# Substitutions in a nanobody against a DUF5606 protein

The target, a DUF5606 domain-containing protein from Bacteroidota: MTLAEIATIAGKGGLFKVVAPTKSGVILESLDESKTKLVATSNHRLSLLNEISIYTTTKEGTVALNDVLKKMHADFGNDLGVDGSADASELKSFMKAILPEYDEDRVYVSDIKKLVKWYELILKNAPEILTAAAAE

The starting binder, a 118-residue nanobody: ELQLVESGGGLVQAGGSLTVSCAASGFTLRQWRMHWSRQAPGKERELVATIDDEGFIEYADTVKGRFTISRDNAKNTLYLQMNSLKPEDTAMYYCARSDYGAMIGPYWGQGTQVTVSG

Modelled complex:
Amino acid sequence: MTLAEIATIAGKGGLFKVVAPTKSGVILESLDESKTKLVATSNHRLSLLNEISIYTTTKEGTVALNDVLKKMHADFGNDLGVDGSADASELKSFMKAILPEYDEDRVYVSDIKKLVKWYELILKNAPEILTAAAAE
Amino acid sequence: ELQLVESGGGLVQAGGSLTVSCAASGFTLRQWRMHWSRQAPGKERELVATIDDEGFIEYADTVKGRFTISRDNAKNTLYLQMNSLKPEDTAMYYCARSDYGAMIGPYWGQGTQVTVSG
């Protein structure tokens, strides 16, 4: 499993594995212990994690979410020192530690909170995503 | 067609209160990160408050304890309640929607003017 198979749904929290298309939408499975099935339709706002980037102040302007998640794993492993309930100051300090060049004017605390929550879900339920070499 | 229409701005005395609102059409407001920003003459636009699709709220330090962001999903409308207003709060107030990461930049409304006289 790679990050290309992982999605989020606006307003629902958590992450989902993309399973299969249907005539009316896409079958998803929650990335947690319950493995609950859901059909996402045009009424849902679905986003693939492999298409997400984080703003930076570098010439490139962004870094792929996948690269940030892999760096978090390389640097912190099973213990980030923060969780999704951390206050804004703690989350900003964490973000500065893993991506010092992040664009503080464009990256919101809500983005960092989601990043931490997504990392925890992936680490628990699909850790191979965090160590996979880039596909050719 | 996508629209954000701010209203409720005006002239208010220092120490007073005002609520500005932002009516959204063409999309479901609850599914997006929504925010208020403001721009005073000669200054850069600054973030005032945000509320995301999971209900997480963040305020700029300069407005904490005085301003409250909220939304009414049935009316597809975003609000900013502003209390204890100061002359420094004088600005054009903009509603915007955005998403996570760099994929989709903000979509901005036209703005509503708030003027605080001292």

The site combined a helical stretch of the target (V109, S110, D111, K113, K114), the adjoining Y108, strands carrying R45, S53 and Y55, and a loop around G11. The nanobody's CDR1 loop reached R45 and Y108, CDR2 lay against the helix and G11, and CDR3 met the strands and K114. Residues are numbered sequentially along each chain, not by an antibody scheme. Every structure here was modeled, and every binding outcome was predicted from those models rather than measured.

Variant 1. In the computational screen, Y100D was predicted to weaken binding greatly. Y100, in CDR3, had rested against the target's K114. An aspartate could in principle pair with that lysine, but the variant had no reliable modeled arrangement from which to read a cause. The starting design was kept.

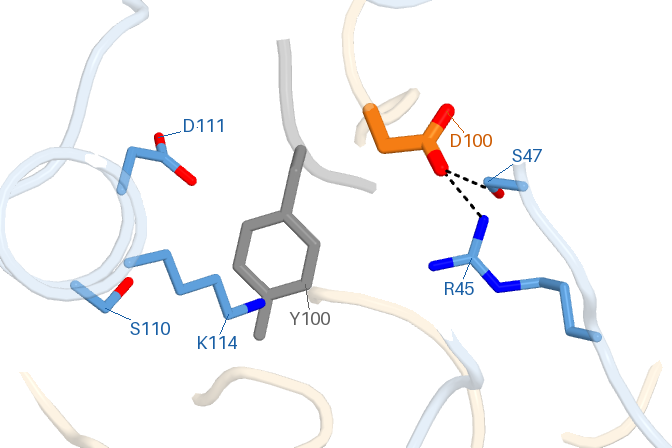
Y100D near target residues R45, D111 and K114, with the old side chain gray, the new one orange and the target's residues blue. In every panel, a dashed line is a polar contact in that particular model; only those that persist from model to model count as bonds in the text.

Variant 2. Given F56Y/G105E, the binder was expected to bind far better. In CDR2, Y56 kept the phenylalanine's contacts with the target's V109, S110 and K113. In CDR3, G105 had only grazed target Y55, whereas E105 formed a salt bridge with target R106. That charge pair is a plausible explanation, but neither substitution was tested alone. Both were carried forward.

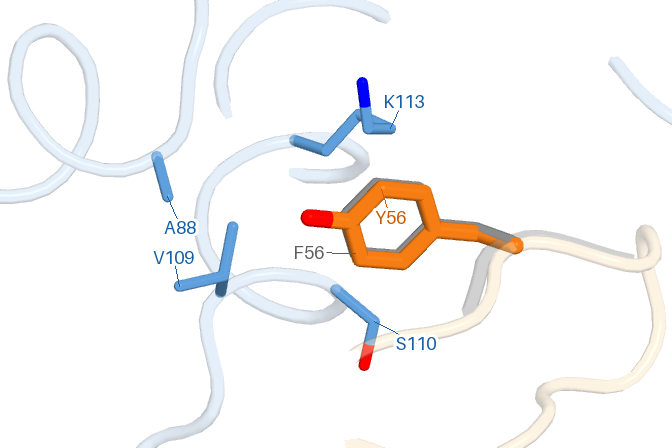
F56Y beside target residues V109, S110 and K113.

Variant 3. With A102L, predicted binding suffered. A102, in CDR3, had nestled against the target's S53 and Y55, making a backbone-to-backbone hydrogen bond with S53. Leucine instead touched target I52, I54 and D111, and both that hydrogen bond and E105's salt bridge disappeared. The larger side chain probably displaced the loop, and alanine stayed.

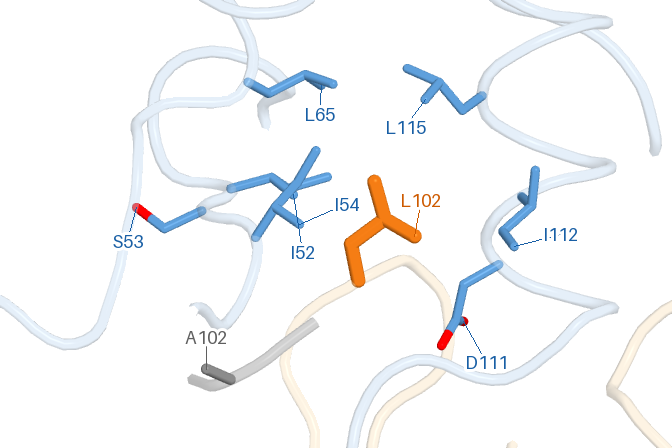
A102L among target residues I52, S53, I54 and D111, with the old binder laid onto the new pose.

Variant 4. When Y100S was introduced, the modeled complex was weaker. Serine hydrogen-bonded to the target's D111 and K114, where the ring had leaned on K114. Elsewhere, binder E54 lost its salt bridge to K114, and binder M103 left target I52. The new polar contacts apparently did not cover the losses, and the variant was dropped.

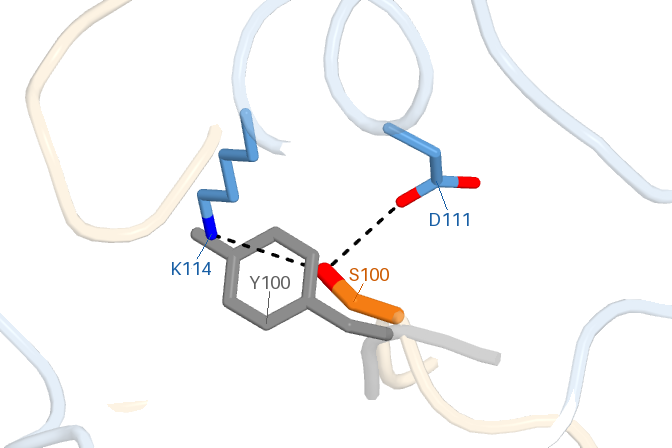
Y100S with target residues D111 and K114.

Variant 5. With D99P in the binder, predicted affinity fell sharply. D99, in CDR3, had formed a salt bridge with the target's R45. Proline made no lasting contact, and binder M103 again lost target I52. Proline both removes the charge and restricts the backbone, so either effect could have mattered. D99 was retained.

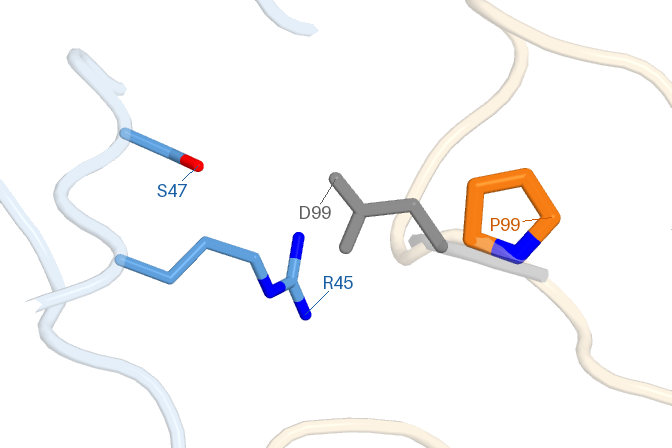
D99P near target residues R45 and S47.

Variant 6. R30S was predicted to leave binding about unchanged. Arginine and serine alike only brushed the target's G11 from this CDR1 position, so there was little direct interaction to lose. The best design so far kept R30.

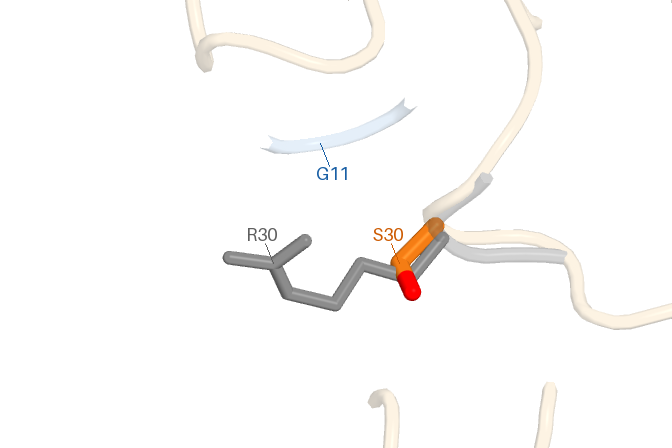
R30S next to target residue G11.

Variant 7. Given M103R, the binder was expected to bind better. This CDR3 methionine had lain against the target's E51 and I52. Arginine kept the E51 contact and added a hydrogen bond to target S47. A long polar side chain seemed to suit this patch, despite the like charge of target R45 close by. M103R was carried forward.

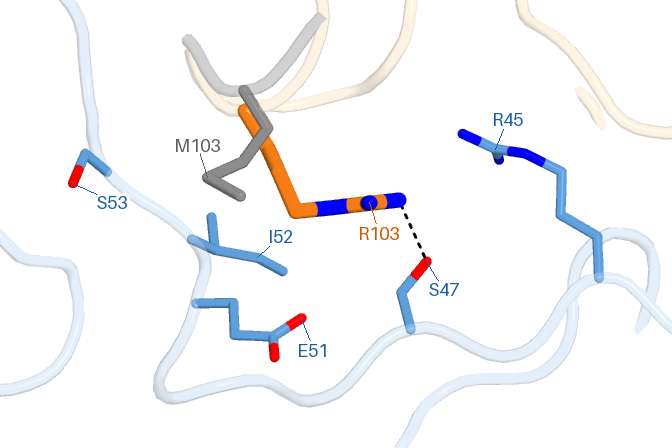
M103R among target residues R45, S47, E51 and I52.

Variant 8. As for D53G/A102G, predicted binding suffered badly. D53, in CDR2, had touched the target's A10 and G11, hydrogen-bonded to the G11 backbone and paired with K114, while A102 had held target S53 and Y55. Glycines remove side chains and loosen loops, but the variant could not be placed reliably, and the damage cannot be assigned to either substitution. Neither was kept.

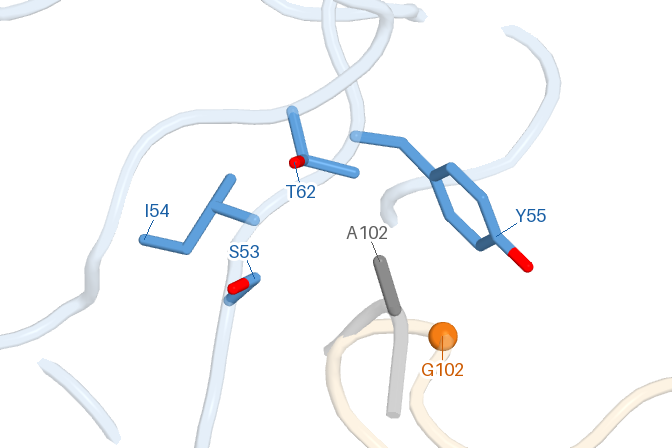
A102G with target residues S53, Y55 and T62.

Variant 9. When Y100D was introduced into the best design so far, the modeled complex was tighter. Y100 had by now been touching the target's T8, I52, K114 and W118. Aspartate stayed against K114 and W118 and formed a salt bridge with the lysine, although it sat near the target's acidic D111. Binder D52 gained a hydrogen bond to target S110, and the binder's G101 backbone gained one to D111. Meanwhile, binder R33 lost its bond to S110 and E54 its bridge to K114. This substitution had fared very badly in the starting design, so the intervening changes may have seated CDR3 where the aspartate could be useful. It was carried forward.

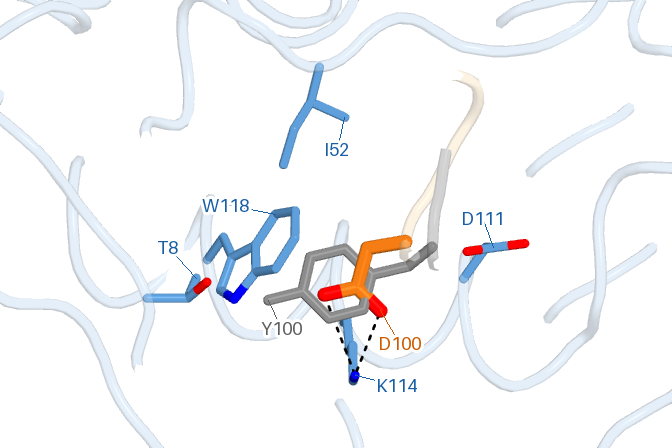
Y100D among target residues T8, I52, D111, K114 and W118.

Variant 10. With L47G/S98N in the binder, predicted affinity fell steeply. Framework residue L47 had supported the target's Y108, a contact glycine could not maintain. Position 98, in CDR3, only skimmed Y108 before and after. Contacts along the helix also shifted, with binder Y56 leaving target V109. Losing the leucine is a reasonable suspect, though it was not tested alone, and the pair was discarded.

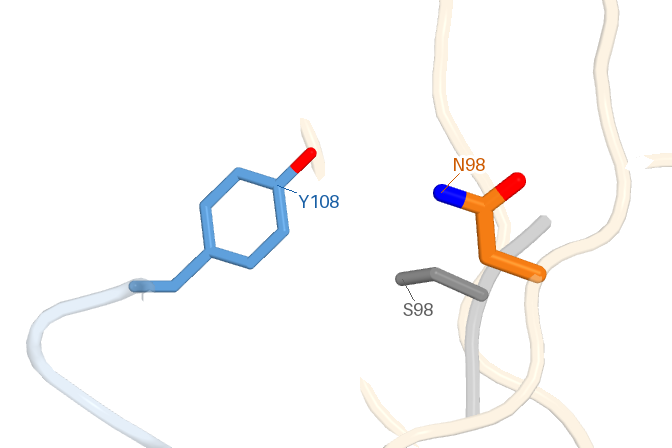
S98N beside target residue Y108.

Variant 11. In the screen, D53R was predicted to weaken binding greatly. Arginine still touched target A10 and found a hydrogen bond to T8, but gave up the G11 backbone bond and the K114 salt bridge. It also put a positive charge near the target's R45 and K114. Binder D52 and E54 picked up bridges to K114, apparently without making up the difference. D53 stayed.

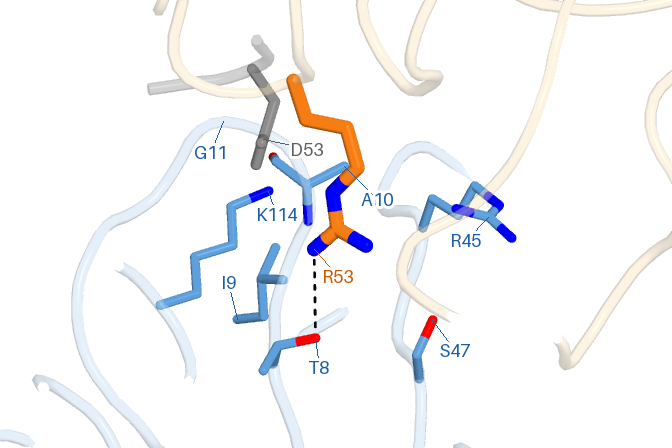
D53R among target residues T8, A10, G11, R45 and K114.

Variant 12. Given A102M, the binder was expected to bind far worse. Methionine kept contact with the target's Y55 but lost S53, including the backbone hydrogen bond. Farther away, binder H35 let go of target Y108. As with leucine, extra bulk seemed to disturb the fit, and the substitution was dropped.

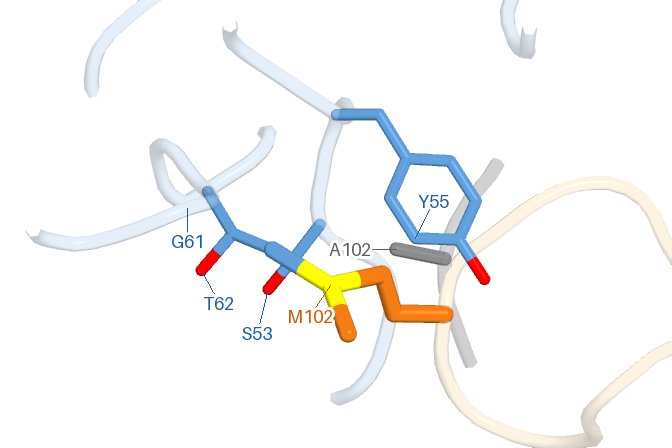
A102M with target residues S53, Y55 and T62.

Variant 13. With Q31D/S98W, predicted binding suffered. In CDR1, D31 kept the glutamine's contacts with target A10 and R45 but lost its hydrogen bond to the N43 backbone. W98 reached the target's Y55, R106 and Y108, far more than serine had, while binder Y56 came away from target V109 and K113. Contact gained in one place may have cost contact elsewhere, though the two substitutions' effects cannot be separated. Neither was kept.

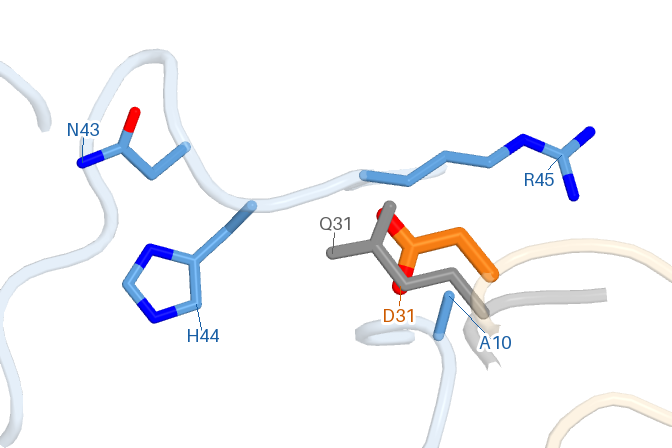
Q31D near target residues A10, N43 and R45.

Variant 14. When A102T was introduced, the modeled complex was much weaker. Threonine preserved alanine's contacts with target S53 and Y55, backbone bond included, and also touched T62. However, binder D53 lost target A10, and G101 lost its bond to target D111. The branched side chain may have nudged the loops, but the contacts do not fully explain so large a drop. Alanine remained.

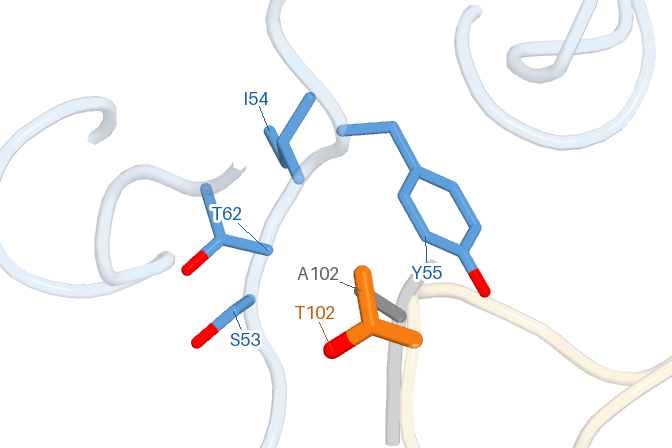
A102T with target residues S53, Y55 and T62.

Variant 15. With R30T in the binder, predicted affinity fell. The faint contact with target G11 vanished, and in CDR3, D100 lost target W118 and G101 its bond to D111, while other polar contacts formed along the helix. Since serine had been tolerated here earlier, the local contacts offer no clear explanation. R30 was kept.

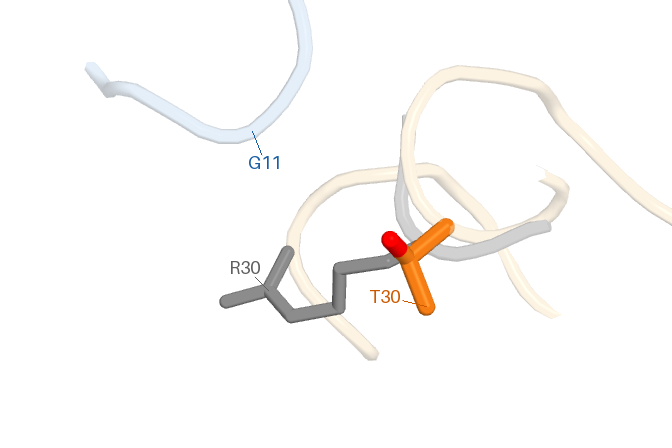
R30T next to target residue G11.

Variant 16. L47M was predicted to leave binding essentially unchanged. Methionine touched the target's Y108 more lightly than leucine had, and binder H35 lost its hydrogen bond to that tyrosine. Binder E58 gained one to the backbone of target V109, perhaps in compensation. The best design so far kept leucine.

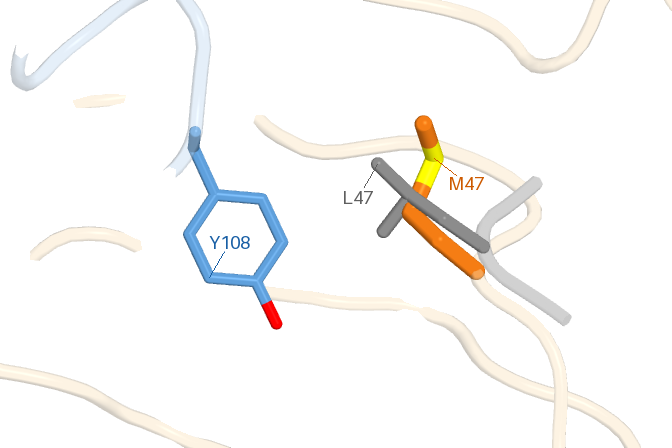
L47M beside target residue Y108.

Variant 17. Given L47I, the binder was expected to bind far worse. Isoleucine still met the target's Y108, and the binder's A102 backbone gained a bond to target Y55. But binder D52 and G101 lost their hydrogen bonds to the helix, and D100 lost target W118. Unlike leucine and methionine, isoleucine branches next to the backbone, which may have altered how the binder sat. It was not adopted.

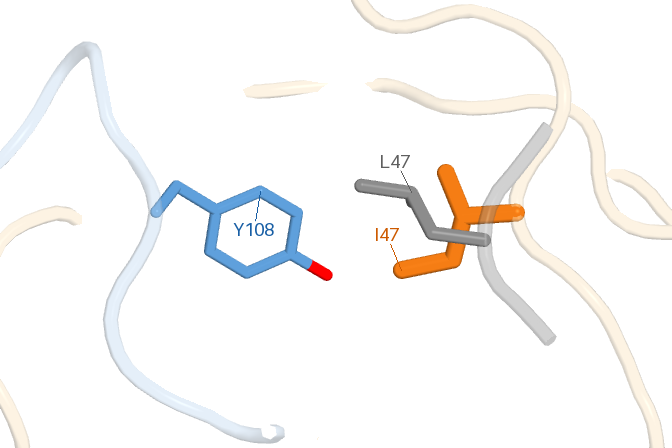
L47I beside target residue Y108.

Variant 18. As for R30S/R103S, predicted binding suffered. S30 made no stable contact, where arginine had grazed target G11. S103 hydrogen-bonded to the backbone of target E51 but lost arginine's bond to S47 and its close fit against S47 and E51. R30S alone had been neutral, which points toward position 103, although that test used an earlier design. The pair was dropped.

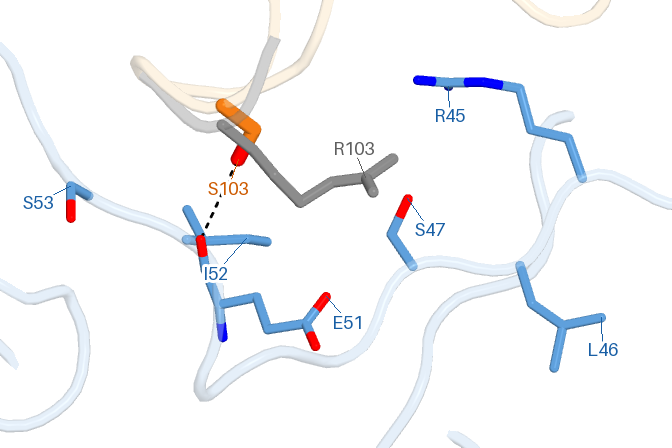
R103S among target residues R45, S47 and E51.

The best design overall was variant 9, which carried F56Y/Y100D/M103R/G105E. It was predicted to bind far better than the starting nanobody, with a confidently modeled interface.

Its sequence: ELQLVESGGGLVQAGGSLTVSCAASGFTLRQWRMHWSRQAPGKERELVATIDDEGYIEYADTVKGRFTISRDNAKNTLYLQMNSLKPEDTAMYYCARSDDGARIEPYWGQGTQVTVSG

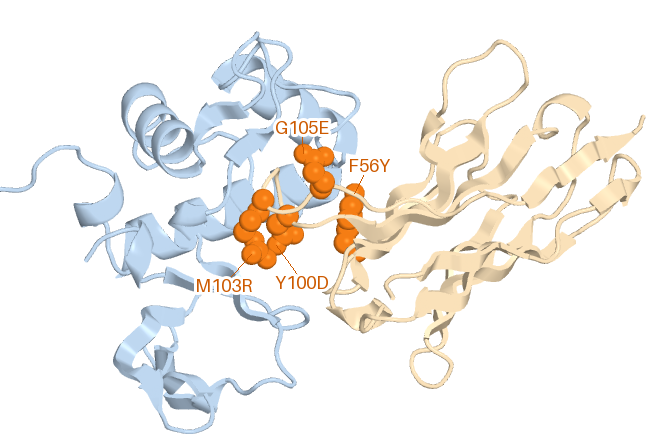
The final complex, with the target pale blue, the binder pale orange and the side chains changed by F56Y/Y100D/M103R/G105E as orange spheres.

Against this target, the predictions favored acidic binder residues facing the site's basic ones: D53 and D100 at K114, D99 at R45, and E105 at R106. D100 helped only after other substitutions were in place, and E105 arrived together with Y56, whose ring lay along the target helix. Position 103 did best with arginine, which reached target S47 and E51.

The predictions also favored a close fit. Alanine at binder position 102 allowed backbone pairing with target S53, and leucine or methionine at 47 suited the spot beside target Y108. The changes to avoid were larger side chains at 102, a positive charge at 53, proline at 99, serine at 100, isoleucine at 47 and threonine at 30. Glycines at 47, 53 and 102 also appeared only in much poorer designs, though none was tested alone.